# Fitting a nanobody to a charged surface on a thioesterase

How do you bind a surface that water already serves so well? Our target is a thioesterase superfamily protein from Cyanobacteriota, and the site spans strands, a helix and an adjoining loop, with acids and bases scattered among a few nonpolar side chains. Any polar group we cover gives up water and needs something in return.

Here is the target: MSAIVYSEDREVQPQHCDVQNHLNNVVYVQWIQEIAIAAYRSKGYTREFDEKNQIIWFVRRHEVDYLAPAFVGDMIRLTTWVERGTLSTFFRQVEFMRVSDQKMMCRSLTEWCYFDANRNRPTKIPNEIKDVFLPDD

And here is the starting nanobody: EVQLVESGGGQVETGGSLRLSCQASGSSSDPSVRAWFRQRPGKEREFVATIGRKKDTKTYGSSVKGRFTISRDNAKSTVYLQMNSLKPEDTAVYYCYAYWSGTESWGQGTQVTVSS

Every structure and outcome I describe is a computational prediction, and none has been measured. Residues are numbered sequentially along each chain, without an antibody numbering scheme.

At the outset, the nanobody's CDR2 loop lies by the target's strands, CDR1 and CDR3 meet the helix, and the framework covers the loop at target Gly44 and Thr46. At each step, a script changes the nanobody, and we compare the variant with the parent sequence, the best design so far.

## 1. V33I

We begin in CDR1, where Val33 rests against the target's Ala38 and Ser42. The change is expected to hurt, so we keep valine. The variant has no reliable pose to inspect, though the extra carbon may be hard to accommodate in this setting.

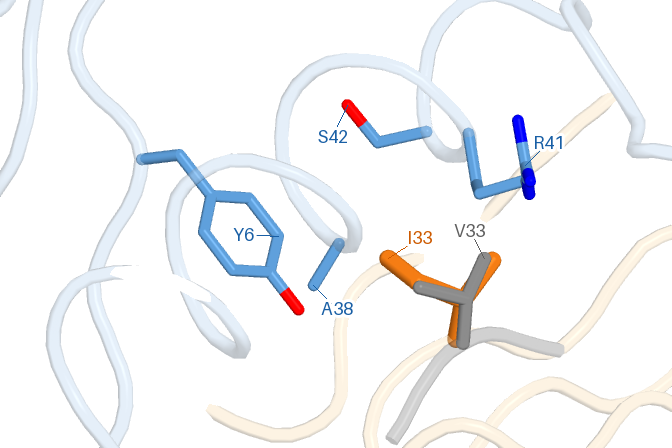
V33I near target Tyr6, Ala38, Arg41 and Ser42, with the old side chain gray, the new one orange and target residues blue. These views use one predicted model apiece and draw its polar contacts as dashes; the description keeps to bonds found in a majority of the models.

## 2. T59I

Thr59, in CDR2, lies against target Lys43 and hydrogen-bonds to it. Isoleucine is inferior by the score, and threonine stays. The model cannot place this variant confidently, but losing the hydroxyl, and presumably its hydrogen bond, is a plausible cost.

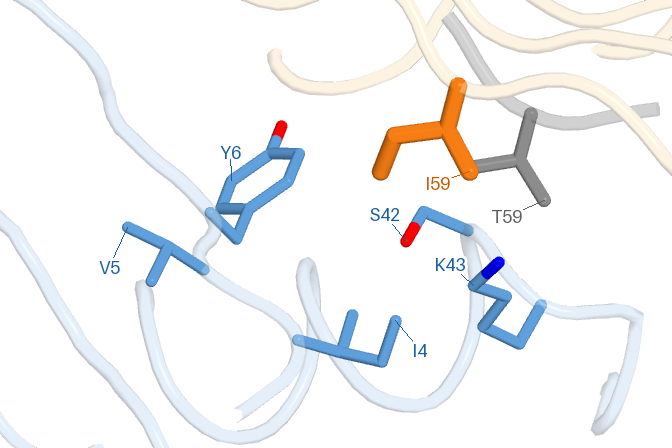
T59I beside target Tyr6, Ser42 and Lys43.

## 3. G52T

Also in CDR2, Gly52 only grazes the target's Tyr6. With threonine, the modelled interface improves greatly, and we have a new parent sequence.

Thr52 now packs against that tyrosine. Elsewhere, binder Lys54 gains contact with target Glu8 and a salt bridge to Asp9, and binder Glu104 settles against target Arg41, while binder Val33 leaves target Ala38. Threonine probably fills a gap, and may also steady the loop, since it is much less flexible than glycine.

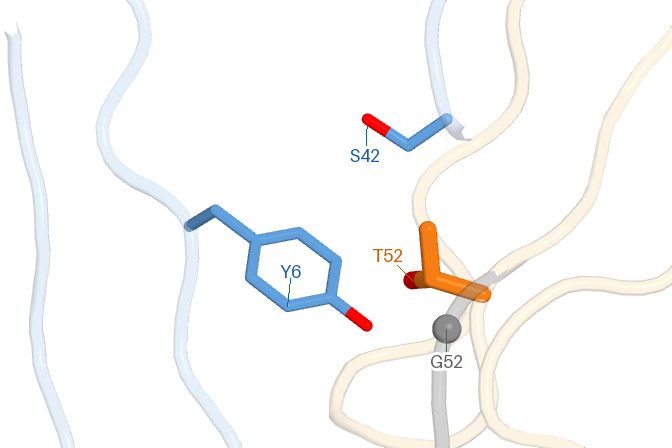
G52T with target Tyr6 and Ser42.

## 4. S32R/T59I/Y99F/E104A

In the parent sequence, CDR1's Ser32 hydrogen-bonds to target Glu8, and Thr59 to target Lys43. In CDR3, Tyr99 covers the target's Ile37, Ala38 and Arg41, while Glu104 forms a salt bridge to Arg41 and touches Thr46 and Arg47.

This variant is predicted to bind far more weakly and is dropped. No dependable pose emerges. Removing several polar partners at once could explain that, but we cannot blame any one change.

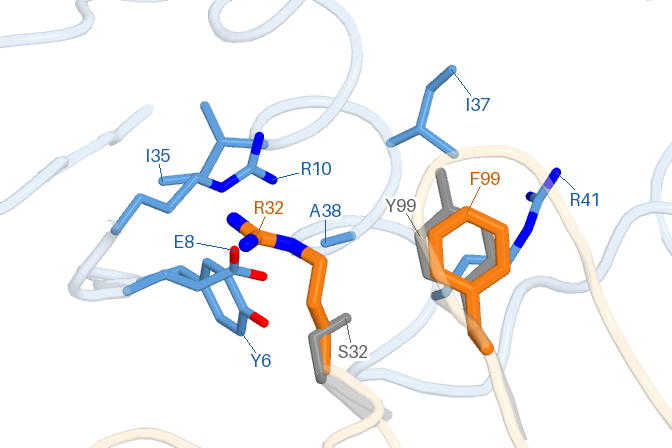
S32R and Y99F laid onto the parent's pose, near target Tyr6, Glu8, Arg10, Ile37, Ala38 and Arg41.

## 5. Y99W

Now take Tyr99 alone, on that helical patch of target Ile37, Ala38 and Arg41. Tryptophan underperforms badly in silico, so tyrosine remains.

Yet Trp99 touches the same residues. Binder Glu104 loses its packing on target Arg41, and binder Ser32 gains a backbone hydrogen bond to target Tyr6. These shifts hardly explain so large a loss; perhaps the double ring is too bulky.

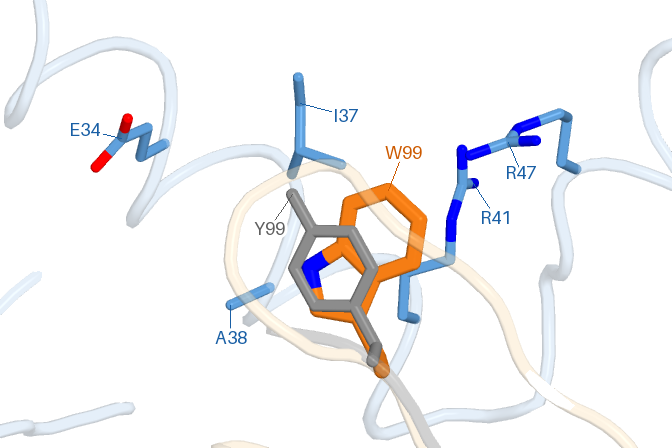
Y99W among target Glu34, Ile37, Ala38, Arg41 and Arg47.

## 6. K55L

Back in CDR2, Lys55 has no lasting contact with the target. Leucine is predicted to bind more tightly, and we carry it forward.

Leu55 lies along the target's Val5, Tyr6 and Ser7, and binder Ser32 and Val33 gain contacts with Tyr6. Binder Arg53 loses its salt bridge to target Glu8, and binder Glu104 its packing on target Arg41. Covering the strand with a nonpolar side chain apparently outweighs those losses.

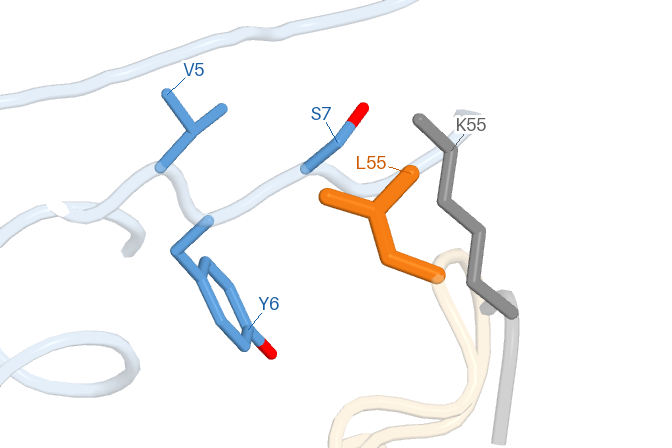
K55L alongside target Val5, Tyr6 and Ser7.

## 7. K54V

Next door, Lys54 touches the target's Ser7, Asp9 and Arg77, forming a salt bridge with the aspartate but sitting near the arginine's positive charge. Valine is superior by the score and joins the parent sequence.

Val54 packs against target Ser7, Glu8, Asp9 and Arg77. Why might giving up a salt bridge pay? Where opposite charges sit together, a neutral side chain can make contact without repelling either, and valine's branched shape suits a strand-like backbone.

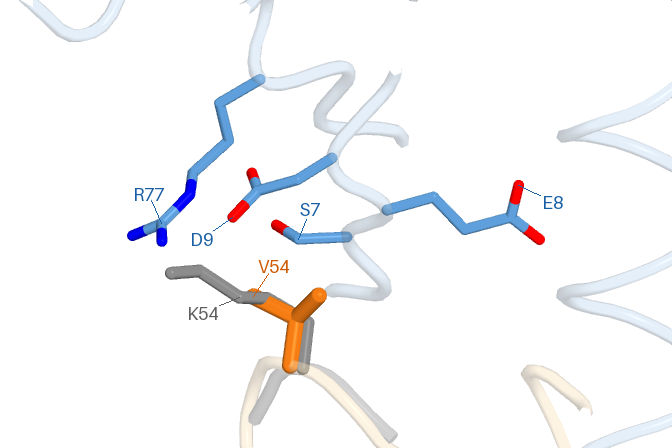
K54V with target Ser7, Glu8, Asp9 and Arg77.

## 8. G102I

Gly102, in CDR3, makes no consistent target contact. Isoleucine leaves the score about level, so the parent sequence stands. Ile102 reaches target Glu34, but binder Glu104 loses its hydrogen bond to the backbone of target Arg47. Gain and loss may simply cancel.

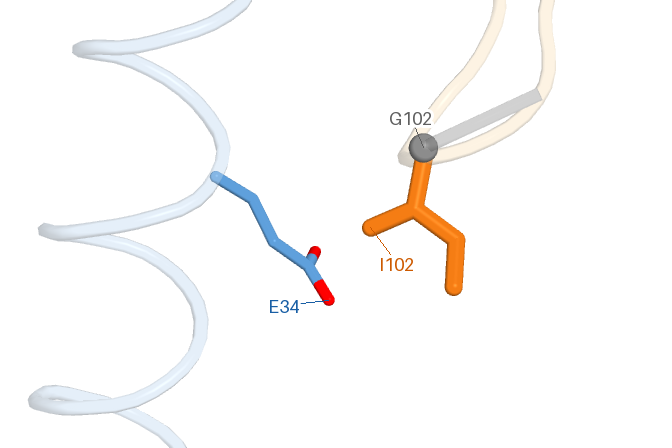
G102I near target Glu34.

## 9. S32K/T57A/Y97K/G102I

Here Ser32 hydrogen-bonds to target Tyr6 and Glu8, and CDR2's Thr57 brushes target Val5 and Lys43. In CDR3, Tyr97 rests on target Thr46, while Gly102 has no steady partner.

The modelled interface deteriorates sharply, and we discard the set. With no trustworthy pose, I can only suggest that new lysines are unwelcome near the target's basic residues. G102I was neutral alone, but the others are not separated.

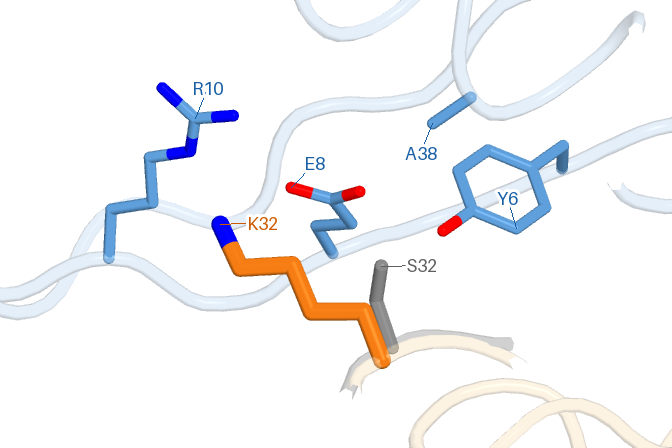
S32K laid onto the parent's pose, with target Tyr6, Glu8, Arg10 and Ala38.

## 10. Y99E

Tyr99 currently lies on the target's Ala38 and Arg41. Glutamate is expected to hurt severely and is not kept. You might picture a salt bridge to the arginine, but the model finds no convincing pose. The likely cost is trading a broad ring for a charge beside nonpolar Ala38.

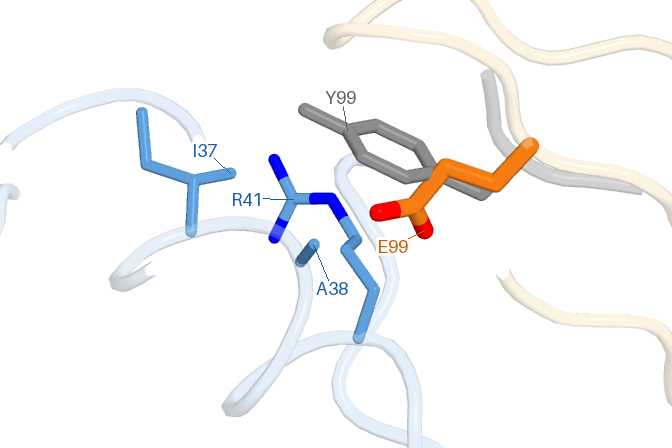
Y99E laid onto the parent's pose, by target Ile37, Ala38 and Arg41.

## 11. S32I/L55F/Y97H/Y99D

These changes replace Ser32, bonded to target Tyr6 and Glu8; Leu55, along target Val5 to Ser7; Tyr97, on target Thr46; and Tyr99, on target Ala38 and Arg41.

The combination is far inferior by the score, and the parent sequence stays. Its placement is uncertain. Aspartate at binder position 99 is suspect, given the glutamate result, but this step cannot isolate it.

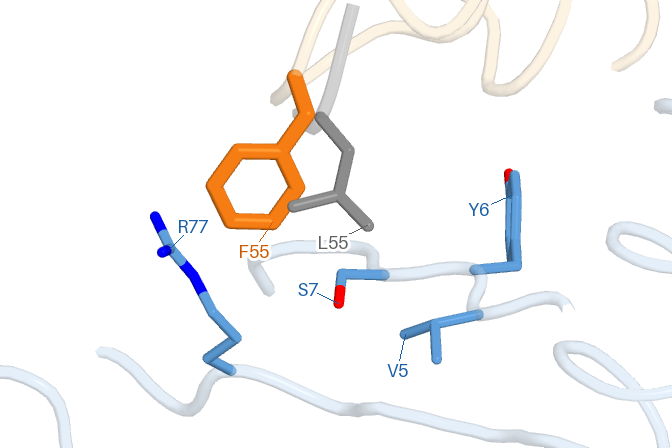
L55F laid onto the parent's pose, beside target Val5, Tyr6, Ser7 and Arg77.

## 12. Y99F

This change removes only the hydroxyl from Tyr99, over target Ala38 and Arg41. Predicted binding is essentially unchanged, and we retain tyrosine. Phe99 keeps both contacts and also touches target Ile37, which suggests that the ring matters more than the hydroxyl.

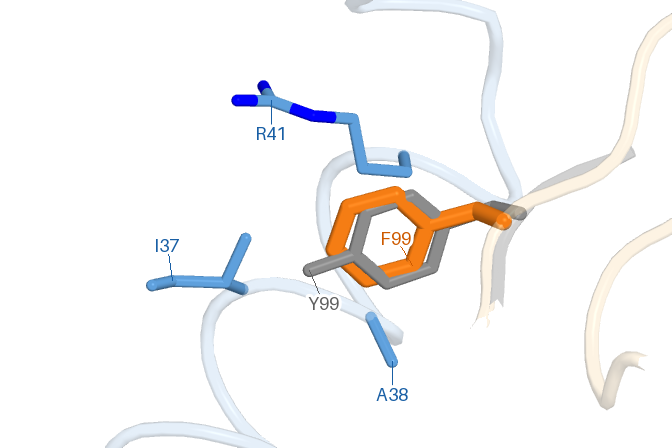
Y99F against target Ile37, Ala38 and Arg41.

## 13. D56L

Asp56 belongs to CDR2 but has no regular partner on the target. Leucine performs about equally in silico and is not adopted. It finds no partner either, so the added nonpolar surface presumably has nothing to cover.

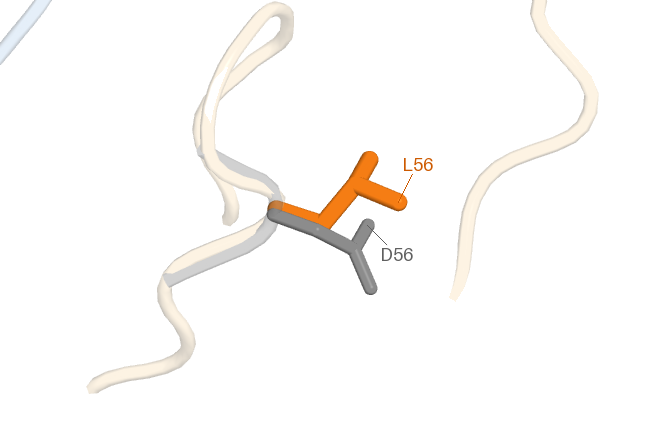
D56L, with no target residue close enough to draw.

## 14. L55Q

We return to Leu55, stretched along target Val5, Tyr6 and Ser7. With glutamine the modelled interface deteriorates, so leucine holds its place.

Gln55 hydrogen-bonds to the backbone of target Val5 and Ser7 and still touches Tyr6 and Ser7. However, it no longer packs on Val5, and binder Val54 loses target Arg77. The new bonds probably do little more than replace bonds to water.

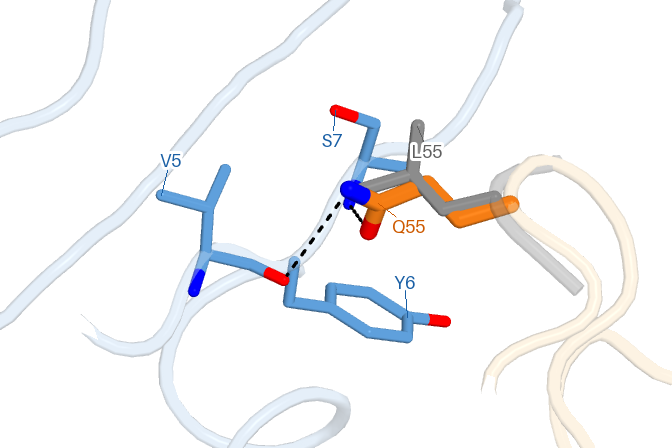
L55Q along target Val5, Tyr6 and Ser7.

## 15. S32D/V33I/W100K/G102I

In CDR1, Ser32 hydrogen-bonds to target Tyr6 and Glu8, and Val33 touches target Tyr6 and Ser42. In CDR3, neither Trp100 nor Gly102 engages the target steadily. This variant outperforms the parent sequence in silico, and all four changes go forward.

Ile33 spans the target's Tyr6, Ala38, Arg41 and Ser42. Ile102 packs on target Glu34, and its backbone hydrogen-bonds to target Arg47. Lys100 has no steady contact, and Asp32 touches target Glu8 despite their like charges.

Broader packing may be the reason, but no single change earns the credit. Remember that V33I alone was expected to hurt in an earlier parent, and G102I alone was neutral. Context seems to matter.

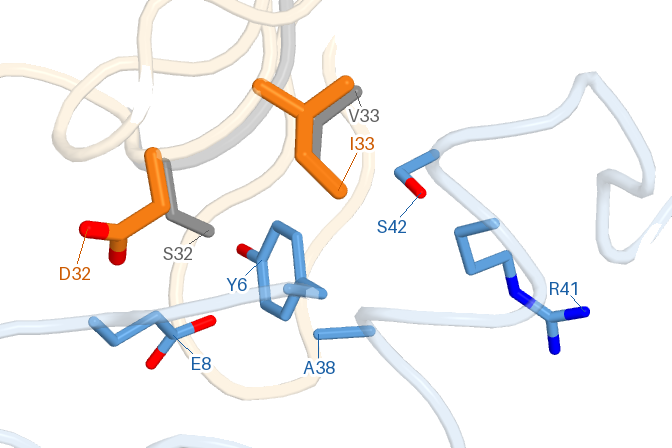
V33I and S32D with target Tyr6, Glu8, Ala38, Arg41 and Ser42.

## 16. Y99H

In this parent sequence, Tyr99 still covers target Ala38 and Arg41. Histidine makes little difference to the score, so tyrosine stays. His99 preserves both contacts, consistent with a patch that accepts a single flat ring, even a fairly polar one.

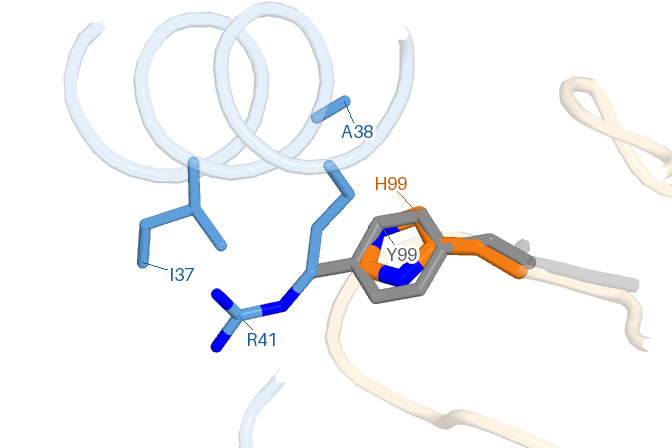
Y99H beside target Ile37, Ala38 and Arg41.

## 17. V54D

Val54 sits against the target's Ser7, Glu8, Asp9 and Arg77. Aspartate is predicted to bind much more weakly, and we set it aside.

Asp54 touches target Glu8 and Asp9 and hydrogen-bonds to the latter's backbone, but loses Ser7 and Arg77. Binder Ile102 leaves target Glu34, while binder Glu104 gains target Thr46. Repulsion from Asp9 probably outweighs the new bond.

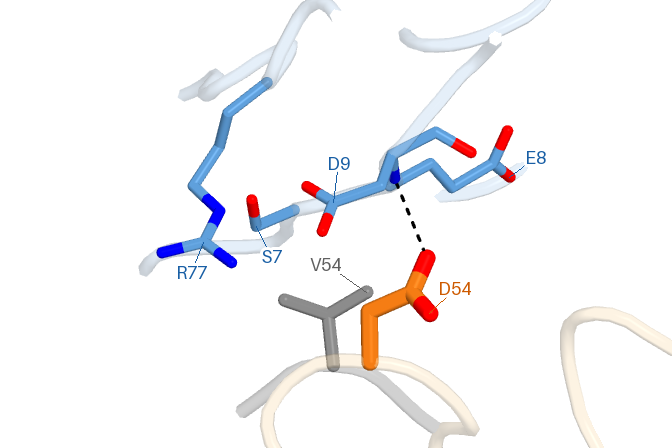
V54D near target Ser7, Glu8, Asp9 and Arg77.

## 18. V54P

Again we replace Val54, with its contacts from target Ser7 to Asp9 and Arg77. Proline underperforms by a wide margin in silico, and valine remains.

Pro54 keeps the Ser7 to Asp9 stretch but misses Arg77. Binder Leu55 loses target Val5 and Tyr6, and binder Thr50 its packing on target Ser42, although binder Glu104 gains target Thr46. Proline's constrained backbone probably distorts CDR2, so neutrality alone seems insufficient.

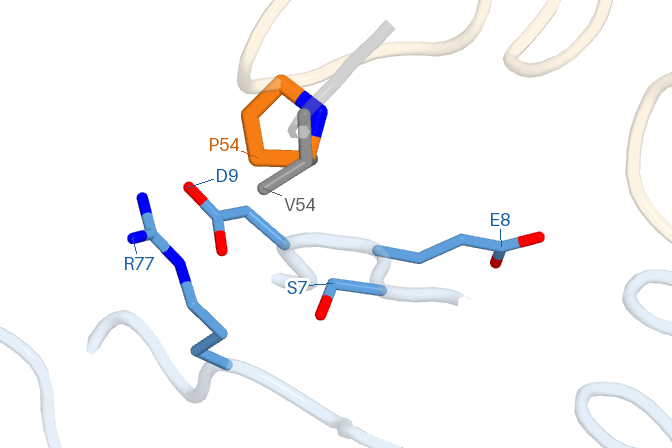
V54P near target Ser7, Glu8, Asp9 and Arg77.

## What this target asks of a binder

The best design comes from step 15 and carries S32D/V33I/G52T/K54V/K55L/W100K/G102I. Its interface is modelled with confidence, and it is predicted to bind far more tightly than the starting nanobody.

Here is its sequence: EVQLVESGGGQVETGGSLRLSCQASGSSSDPDIRAWFRQRPGKEREFVATITRVLDTKTYGSSVKGRFTISRDNAKSTVYLQMNSLKPEDTAVYYCYAYKSITESWGQGTQVTVSS

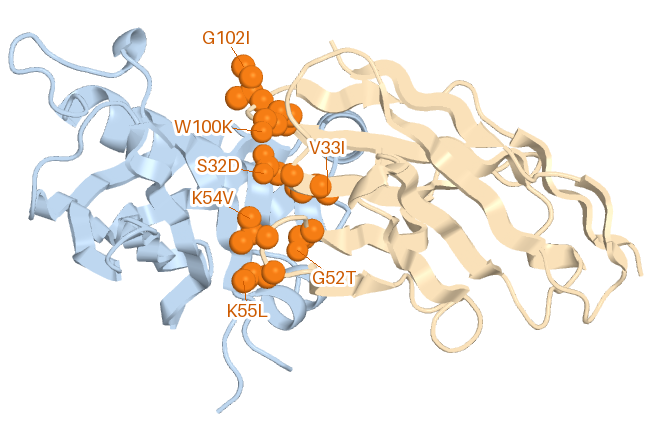
The whole final complex, with the target pale blue, the binder pale orange and side chains that differ from the start as orange spheres.

Along the target's strands, the predictions favor uncharged CDR2 side chains that pack closely: threonine at 52 against Tyr6, valine at 54 between Asp9 and Arg77, and leucine at 55 along Val5 to Ser7. On the helix, they favor a single aromatic ring at binder position 99, over Ala38 and Arg41. The binder's Ile33 and Ile102 extend the packing, though their support comes only from a combination.

Polar contacts persist around this packing. Binder Thr50 and Thr59 hydrogen-bond to target Ser42 and Lys43, and binder Glu104 pairs with target Arg41 and Arg47. The framework's Glu44 and Arg45 pair with target Lys52 and Glu48, while binder Phe37, Phe47, Tyr97 and Trp106 cover the target's loop. Of these positions, only 59 was changed alone, and there the predictions prefer threonine to isoleucine.

On the binder, they argue against charge or proline at 54, lysine or glutamine at 55, and tryptophan or an acid at 99. Even on this charged surface, the predictions favor a close, neutral fit over an extra salt bridge or hydrogen bond that costs packing.